Designing an antibody Fv against a PapB/FocB family regulator

The target was a PapB/FocB family fimbrial expression transcriptional regulator from Enterobacteriaceae.

Target sequence: MSSLLNGGKMFLHLRPGEVSDEMFYSLIDLSSIRSEKVVNALRDHFVESKRRVDVCSKYNVNPGYLSIKIKELQGINSKAINYYQHYNQKMGVTKIS

Starting VH and VL, each numbered sequentially from its own first residue: VH: DVQLQESGPSLVKPSQTLSLTCSVTGDLVRRHAWSWIRKFPGNRLEYMGYVFSPKYLGYNPSLKSRISITRDTSKNQYYLDLNSVTTEDTATYYCANYSLKYWGQGTLVTVSA VL: DIVLTQSPATLSVTPGNSVSLSCRASQSVLSWLHWYQQKSHESPRLLIKAASTRMSGIPSRFSGSGSGTDFTLSINSVETEDFGMYFCQQDYSTNPTFGGGTKLEIK

All structures and binding effects here are computed, not measured, and they may be mistaken.

1. We began in CDR-H2, with VH phenylalanine 52 to methionine. The phenylalanine lay against Asp21, Glu22 and Tyr25, on a helical part of the target. In summary, the prediction was a large setback. The variant could not be placed on the target with any confidence, so there were no new contacts to inspect. Methionine is hydrophobic too, but a flexible chain may be a poor substitute for a flat ring. The starting sequence remained our working design.

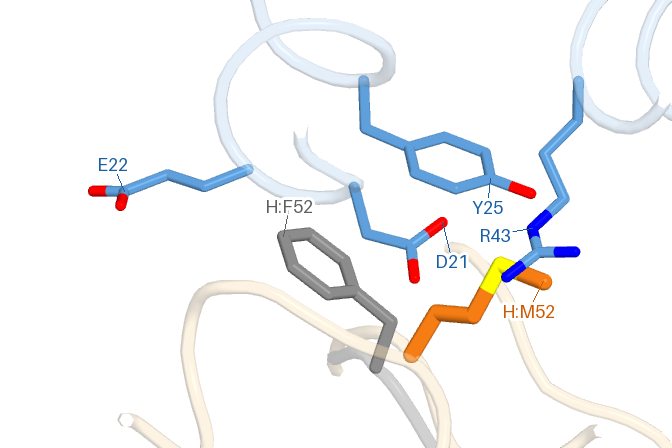
VH phenylalanine 52 to methionine beside target Asp21, Glu22, Tyr25 and Arg43, with the old side chain gray, the new one orange and the target's residues blue. The close-ups each come from a single predicted structure, whose polar contacts are dashed; a bond that most other predictions lack is treated as absent in the text.

2. This variant combined VH alanine 33 to tyrosine with VH phenylalanine 52 to valine. Ala33, in CDR-H1, made a backbone hydrogen bond to target Asp21, which Phe52 also touched. The pair was predicted to make the antibody bind far worse. Again no reliable complex emerged. Crowding at 33 or a hole at 52 could have been responsible; we could not separate them, and kept neither.

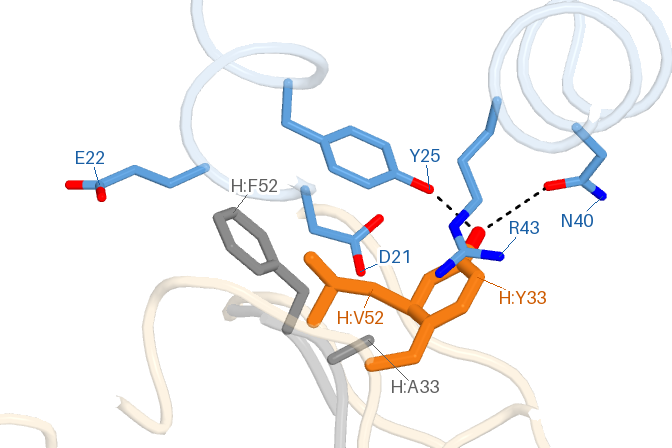
VH alanine 33 to tyrosine and phenylalanine 52 to valine, with target Asp21, Glu22, Tyr25, Asn40 and Arg43.

3. Over in CDR-L1 came VL tryptophan 32 to phenylalanine. The tryptophan rested on Lys50, in a target loop, and on Asp54, in a helix. With this change, recognition of the target was expected to improve. The phenylalanine held both contacts and also reached target Lys58. Perhaps the smaller ring settled more comfortably among the lysines, whose long hydrocarbon stems suit an aromatic face. This became the working design.

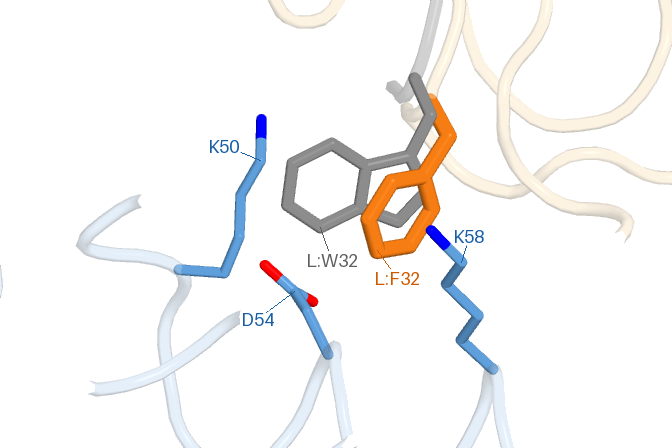
VL tryptophan 32 to phenylalanine, with target Lys50, Asp54 and Lys58.

4. Nearby was VL leucine 30 to methionine. The leucine only grazed target Asp54 and Ser57. For a binder carrying this change, predicted affinity held roughly steady. Methionine did lie more fully against both residues, but covering a little more polar surface was probably worth little. We kept the leucine.

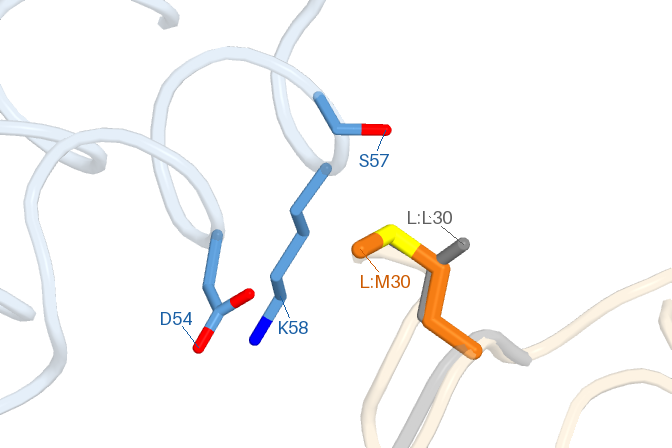
VL leucine 30 to methionine, with target Asp54, Ser57 and Lys58.

5. Next was VH phenylalanine 52 to leucine, replacing the ring that sat on target Asp21, Glu22 and Tyr25. The computed verdict was a severe setback. The modelling found no trustworthy binding arrangement. Taken with methionine, this suggested that hydrophobicity alone was not enough here, and that the ring's shape mattered. Phe52 stayed.

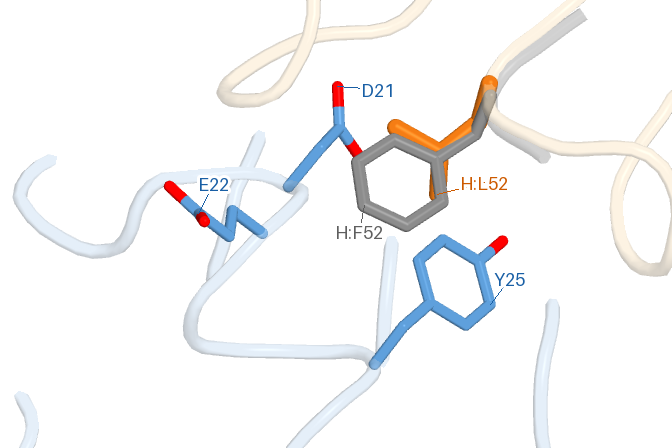
VH phenylalanine 52 to leucine, with target Asp21, Glu22 and Tyr25.

6. Further along CDR-H2 came VH tyrosine 56 to lysine. In the working design, the tyrosine lay against target Tyr25 and Ile28 and hydrogen-bonded to Asp29. The change made the antibody bind worse in the prediction. Lysine retained only the Tyr25 contact. Its neighbor, VH Lys55, lost a salt bridge to Asp29, though it also escaped a close approach to the like-charged target Arg34. New packing of VH Arg31 on target Glu22 and VH His32 on target Ser20 apparently did not make up for the lost hold on Asp29. We kept the tyrosine.

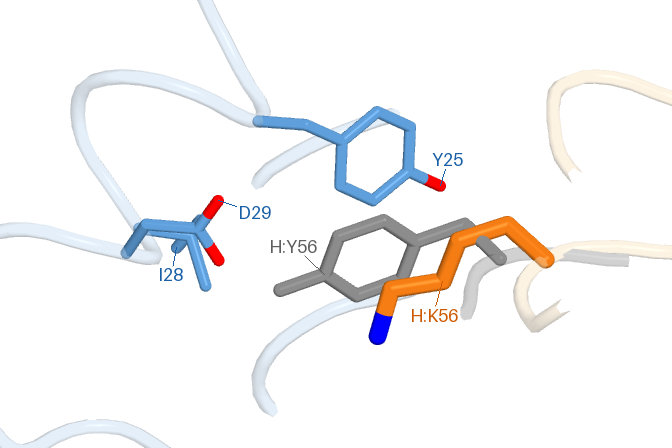
VH tyrosine 56 to lysine, with target Tyr25, Ile28 and Asp29.

7. Then came VH phenylalanine 52 to glutamine, putting a polar amide where the ring met target Asp21, Glu22 and Tyr25. Recognition was predicted to deteriorate sharply. Once more, the complex was too uncertain to read. An amide can hydrogen-bond to acidic residues, but that presumably could not replace a broad aromatic surface. The working design was unchanged.

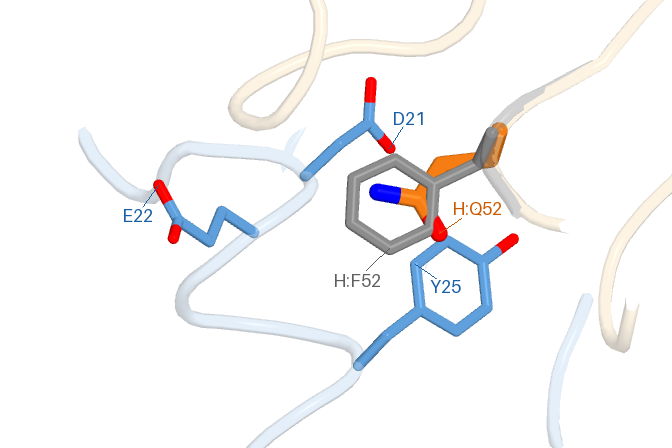
VH phenylalanine 52 to glutamine, with target Asp21, Glu22 and Tyr25.

8. This variant paired VH proline 54 to alanine with VL tyrosine 92 to methionine. The proline, in CDR-H2, had no consistent contact with the target, while the tyrosine, in CDR-L3, leaned on target Lys58. With both changes aboard, predicted affinity rose. Ala54 likewise made no lasting contact, and Met92 still leaned on Lys58, so the contacts did not explain the gain. Removing the proline might have relaxed the loop, or methionine might have fitted the lysine better. Neither was tested alone, and both entered the working design.

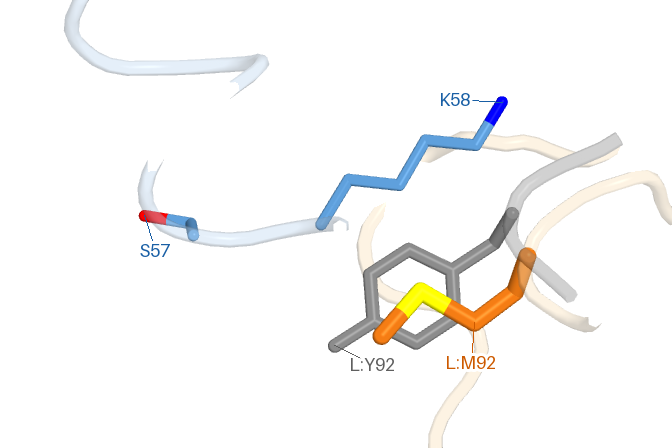
VL tyrosine 92 to methionine, with target Ser57 and Lys58.

9. Here we had VH arginine 31 to lysine together with VH tyrosine 50 to aspartate. Arg31, in CDR-H1, was hydrogen-bonded to target Asp21 and Glu22, backbone to backbone. Tyr50, in CDR-H2, just brushed target Tyr25. Overall, this was a large predicted setback. Lys31 preserved the backbone bonds, while Asp50 had no steady contact. A new negative charge near an acidic part of the target may have been costly, but we could not assign the loss to either change. Both were dropped.

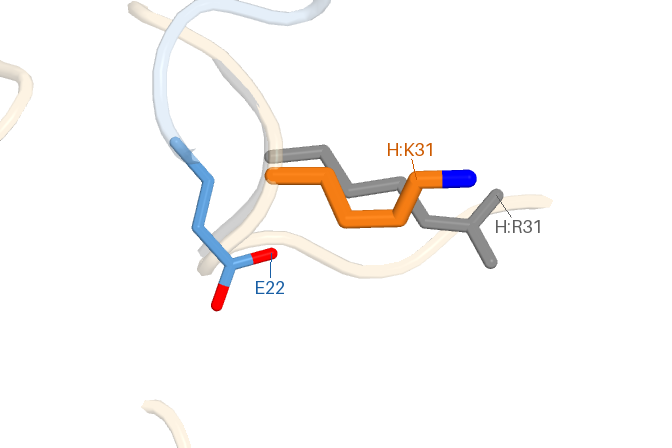
VH arginine 31 to lysine, with target Glu22.

10. Next came VH tyrosine 56 to alanine. In the current working design, this tyrosine packed against target Tyr25 and Asp29 and hydrogen-bonded to the latter. The modelled antibody bound far worse. Alanine touched only Tyr25, and the salt bridge from VH Lys55 to Asp29 disappeared. The tyrosine therefore seemed both to grip the helix and to support its neighbor, jobs beyond a methyl group. We retained it.

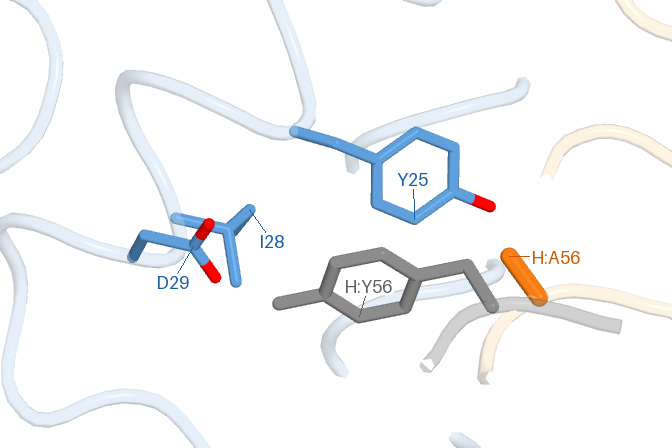
VH tyrosine 56 to alanine, with target Tyr25, Ile28 and Asp29.

11. At the same position, VH tyrosine 56 to tryptophan enlarged the ring that met target Tyr25 and Asp29. Recognition was expected to deteriorate. Yet tryptophan kept a hydrogen bond to Asp29 and lay against target Tyr25, Ile28 and Val39. It no longer packed on Asp29, so the bulkier ring may have sat at a less favorable angle. Reaching more hydrophobic surface was no guarantee of a gain, and Tyr56 stayed.

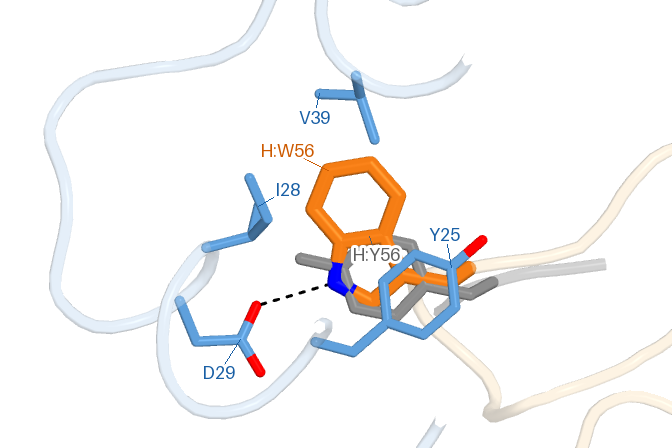
VH tyrosine 56 to tryptophan, with target Tyr25, Ile28, Asp29 and Val39.

12. In CDR-H3 came VH tyrosine 98 to glutamine. The tyrosine rested against Arg43, on a target helix. With glutamine in place, computed affinity stayed about level. The Arg43 contact survived, and elsewhere VL Asp91 gained a salt bridge to target Lys50. An aromatic ring seemed dispensable here, but with no clear benefit the change was not adopted.

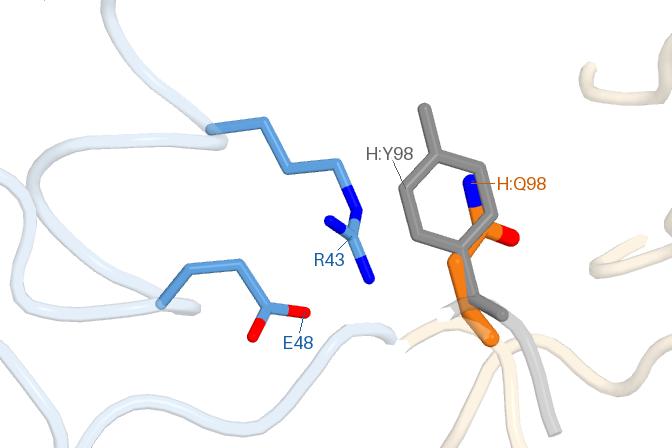
VH tyrosine 98 to glutamine, with target Arg43 and Glu48.

13. This variant joined VH arginine 31 to alanine with VH tyrosine 98 to glutamate. Arg31 bonded through its backbone to target Asp21 and Glu22, and Tyr98 lay on target Arg43. The predicted result was a setback. Ala31 kept the backbone bonds. Glu98 packed on Arg43 and formed a salt bridge with it, and the bridge from VL Asp91 to target Lys50 appeared again. However, Glu98 also sat close to target Glu48. That repulsion, or the loss of a positive charge near the target's acidic helix, could have outweighed the bridges. We kept neither change.

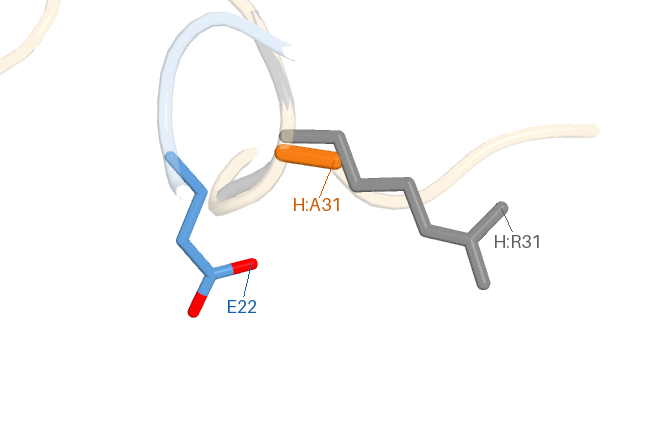
VH arginine 31 to alanine, with target Glu22.

14. We returned to CDR-H2 with VH tyrosine 56 to histidine, where the tyrosine covered target Tyr25 and Asp29 and hydrogen-bonded to the aspartate. This was predicted to make the antibody bind less well. Histidine kept the hydrogen bond and the Tyr25 contact, but did not pack on Asp29. As with tryptophan, a ring and a hydrogen bond were apparently insufficient without tyrosine's particular fit. The working design stood.

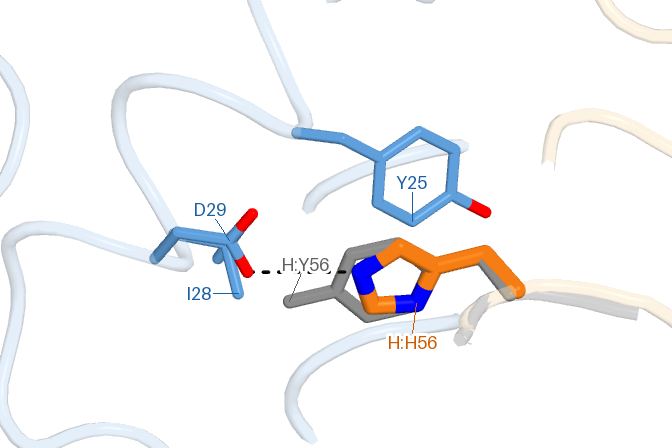
VH tyrosine 56 to histidine, with target Tyr25, Ile28 and Asp29.

15. Then came VH tyrosine 50 to phenylalanine, removing the hydroxyl from a residue that only skimmed target Tyr25. In the model, recognition deteriorated. Phenylalanine made no steady contact with the target. So faint a lost contact hardly explained the result, though the hydroxyl might have helped to organize the binding site. We kept Tyr50.

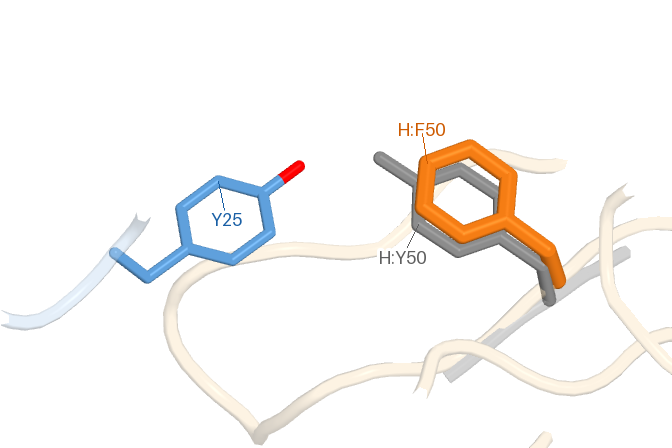
VH tyrosine 50 to phenylalanine, with target Tyr25.

16. This variant combined VH serine 99 to asparagine with VL methionine 92 to glutamate. The serine, in CDR-H3, was in marginal contact with target Glu48, and the methionine lay along target Lys58. For a binder carrying both, predicted affinity fell steeply. Asn99 remained marginal, while Glu92 scarcely reached Lys58 and formed no salt bridge despite its opposite charge. VH Tyr56 also shifted its packing from target Asp29 to Ile28. Lost packing on Lys58 was a plausible cause, though the asparagine could have contributed. Both changes were discarded.

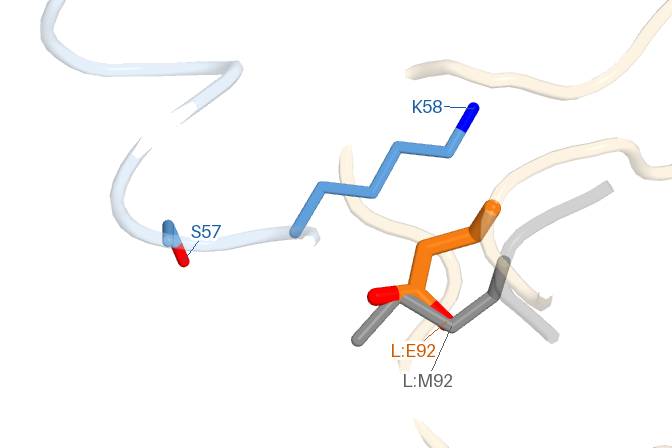
VL methionine 92 to glutamate, with target Ser57 and Lys58.

17. Next was VH tyrosine 98 to arginine, replacing the ring that lay on target Arg43. In summary, the prediction was an improvement. Arginine still packed against Arg43, despite their like charges, and added a hydrogen bond to target Tyr25. Arginines can stack on one another, and the nearby target Glu48 may have softened the repulsion. The new bond, which neither glutamine nor glutamate had made, was a likely source of the gain. Arg98 joined the working design.

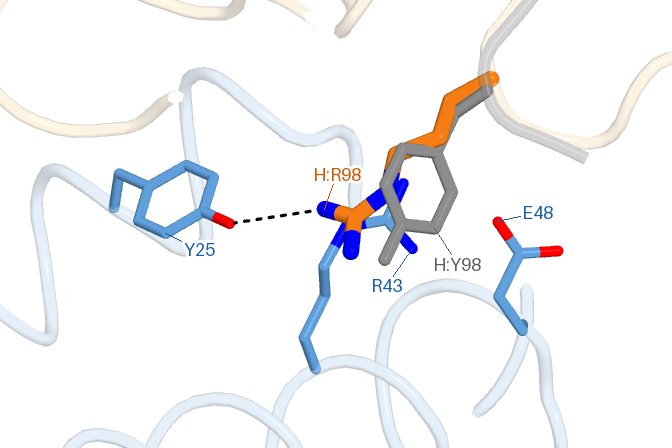
VH tyrosine 98 to arginine, with target Tyr25, Arg43 and Glu48.

18. Then came VH tyrosine 56 to methionine, again replacing the residue that packed on target Tyr25 and Asp29 and hydrogen-bonded to Asp29. The antibody was predicted to bind worse. Methionine touched only Tyr25. VH Lys55 lost its salt bridge to Asp29, and VH Arg98 its hydrogen bond to Tyr25. Added packing of VH His32 on target Ser20 and VL Leu30 on target Ser57 seemed too little to offset a loosened hold on this helix. Tyr56 stayed.

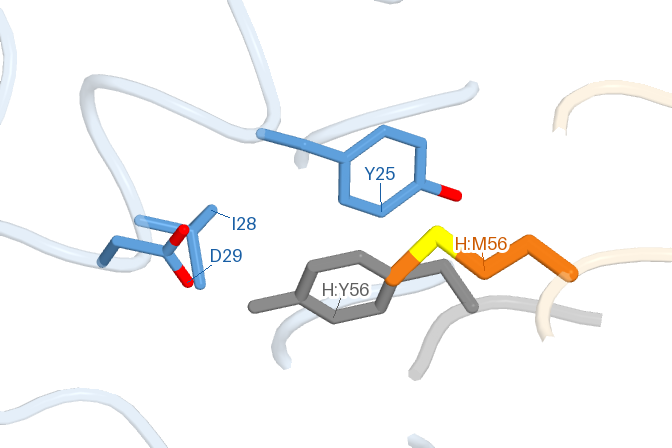
VH tyrosine 56 to methionine, with target Tyr25, Ile28 and Asp29.

The best design was therefore variant 17, carrying VH proline 54 to alanine, VH tyrosine 98 to arginine, VL tryptophan 32 to phenylalanine and VL tyrosine 92 to methionine. It was predicted to bind far better than the starting antibody, although confidence in its modelled interface was only moderate.

Final sequence: VH: DVQLQESGPSLVKPSQTLSLTCSVTGDLVRRHAWSWIRKFPGNRLEYMGYVFSAKYLGYNPSLKSRISITRDTSKNQYYLDLNSVTTEDTATYYCANRSLKYWGQGTLVTVSA VL: DIVLTQSPATLSVTPGNSVSLSCRASQSVLSFLHWYQQKSHESPRLLIKAASTRMSGIPSRFSGSGSGTDFTLSINSVETEDFGMYFCQQDMSTNPTFGGGTKLEIK

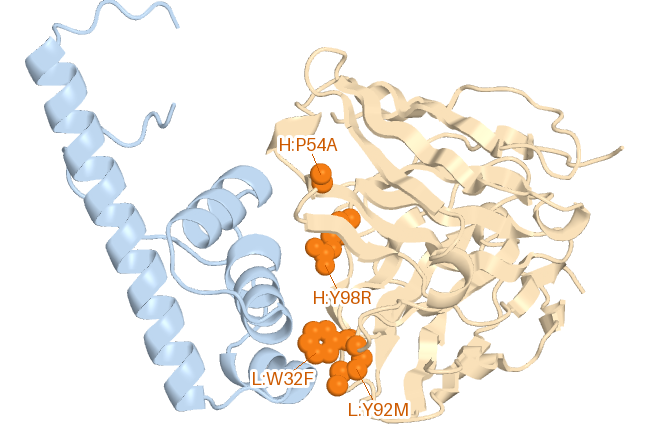
The whole final complex, with the target pale blue, the binder pale orange and the side chains that differ from the start as orange spheres.

So what did this target want from a binder? On its acidic helical face, from Asp21 to Asp29, the predictions favored two specific aromatic residues: phenylalanine at VH 52 and tyrosine at VH 56. Around them, VH Arg30 and Lys55 formed salt bridges to target Glu22 and Asp29, while VH Arg31 and Ala33 supplied backbone hydrogen bonds. At VH 98 they favored arginine, long enough to lie on target Arg43 and bond to Tyr25.

Around target Lys50, Asp54 and Lys58, the predictions favored nonpolar packing, with phenylalanine at VL 32, alongside a backbone hydrogen bond from VL Asp91 to Lys58. Methionine at VL 92 was favored only as a pair with alanine at VH 54.

They argued against replacing VH Phe52 or Tyr56, and against disturbing VH Tyr50, slight as its contact looked. Every variant that introduced an acidic residue also fared worse, although each carried a second change. Neither an extra contact nor an opposite charge was, by itself, a dependable route to better predicted binding.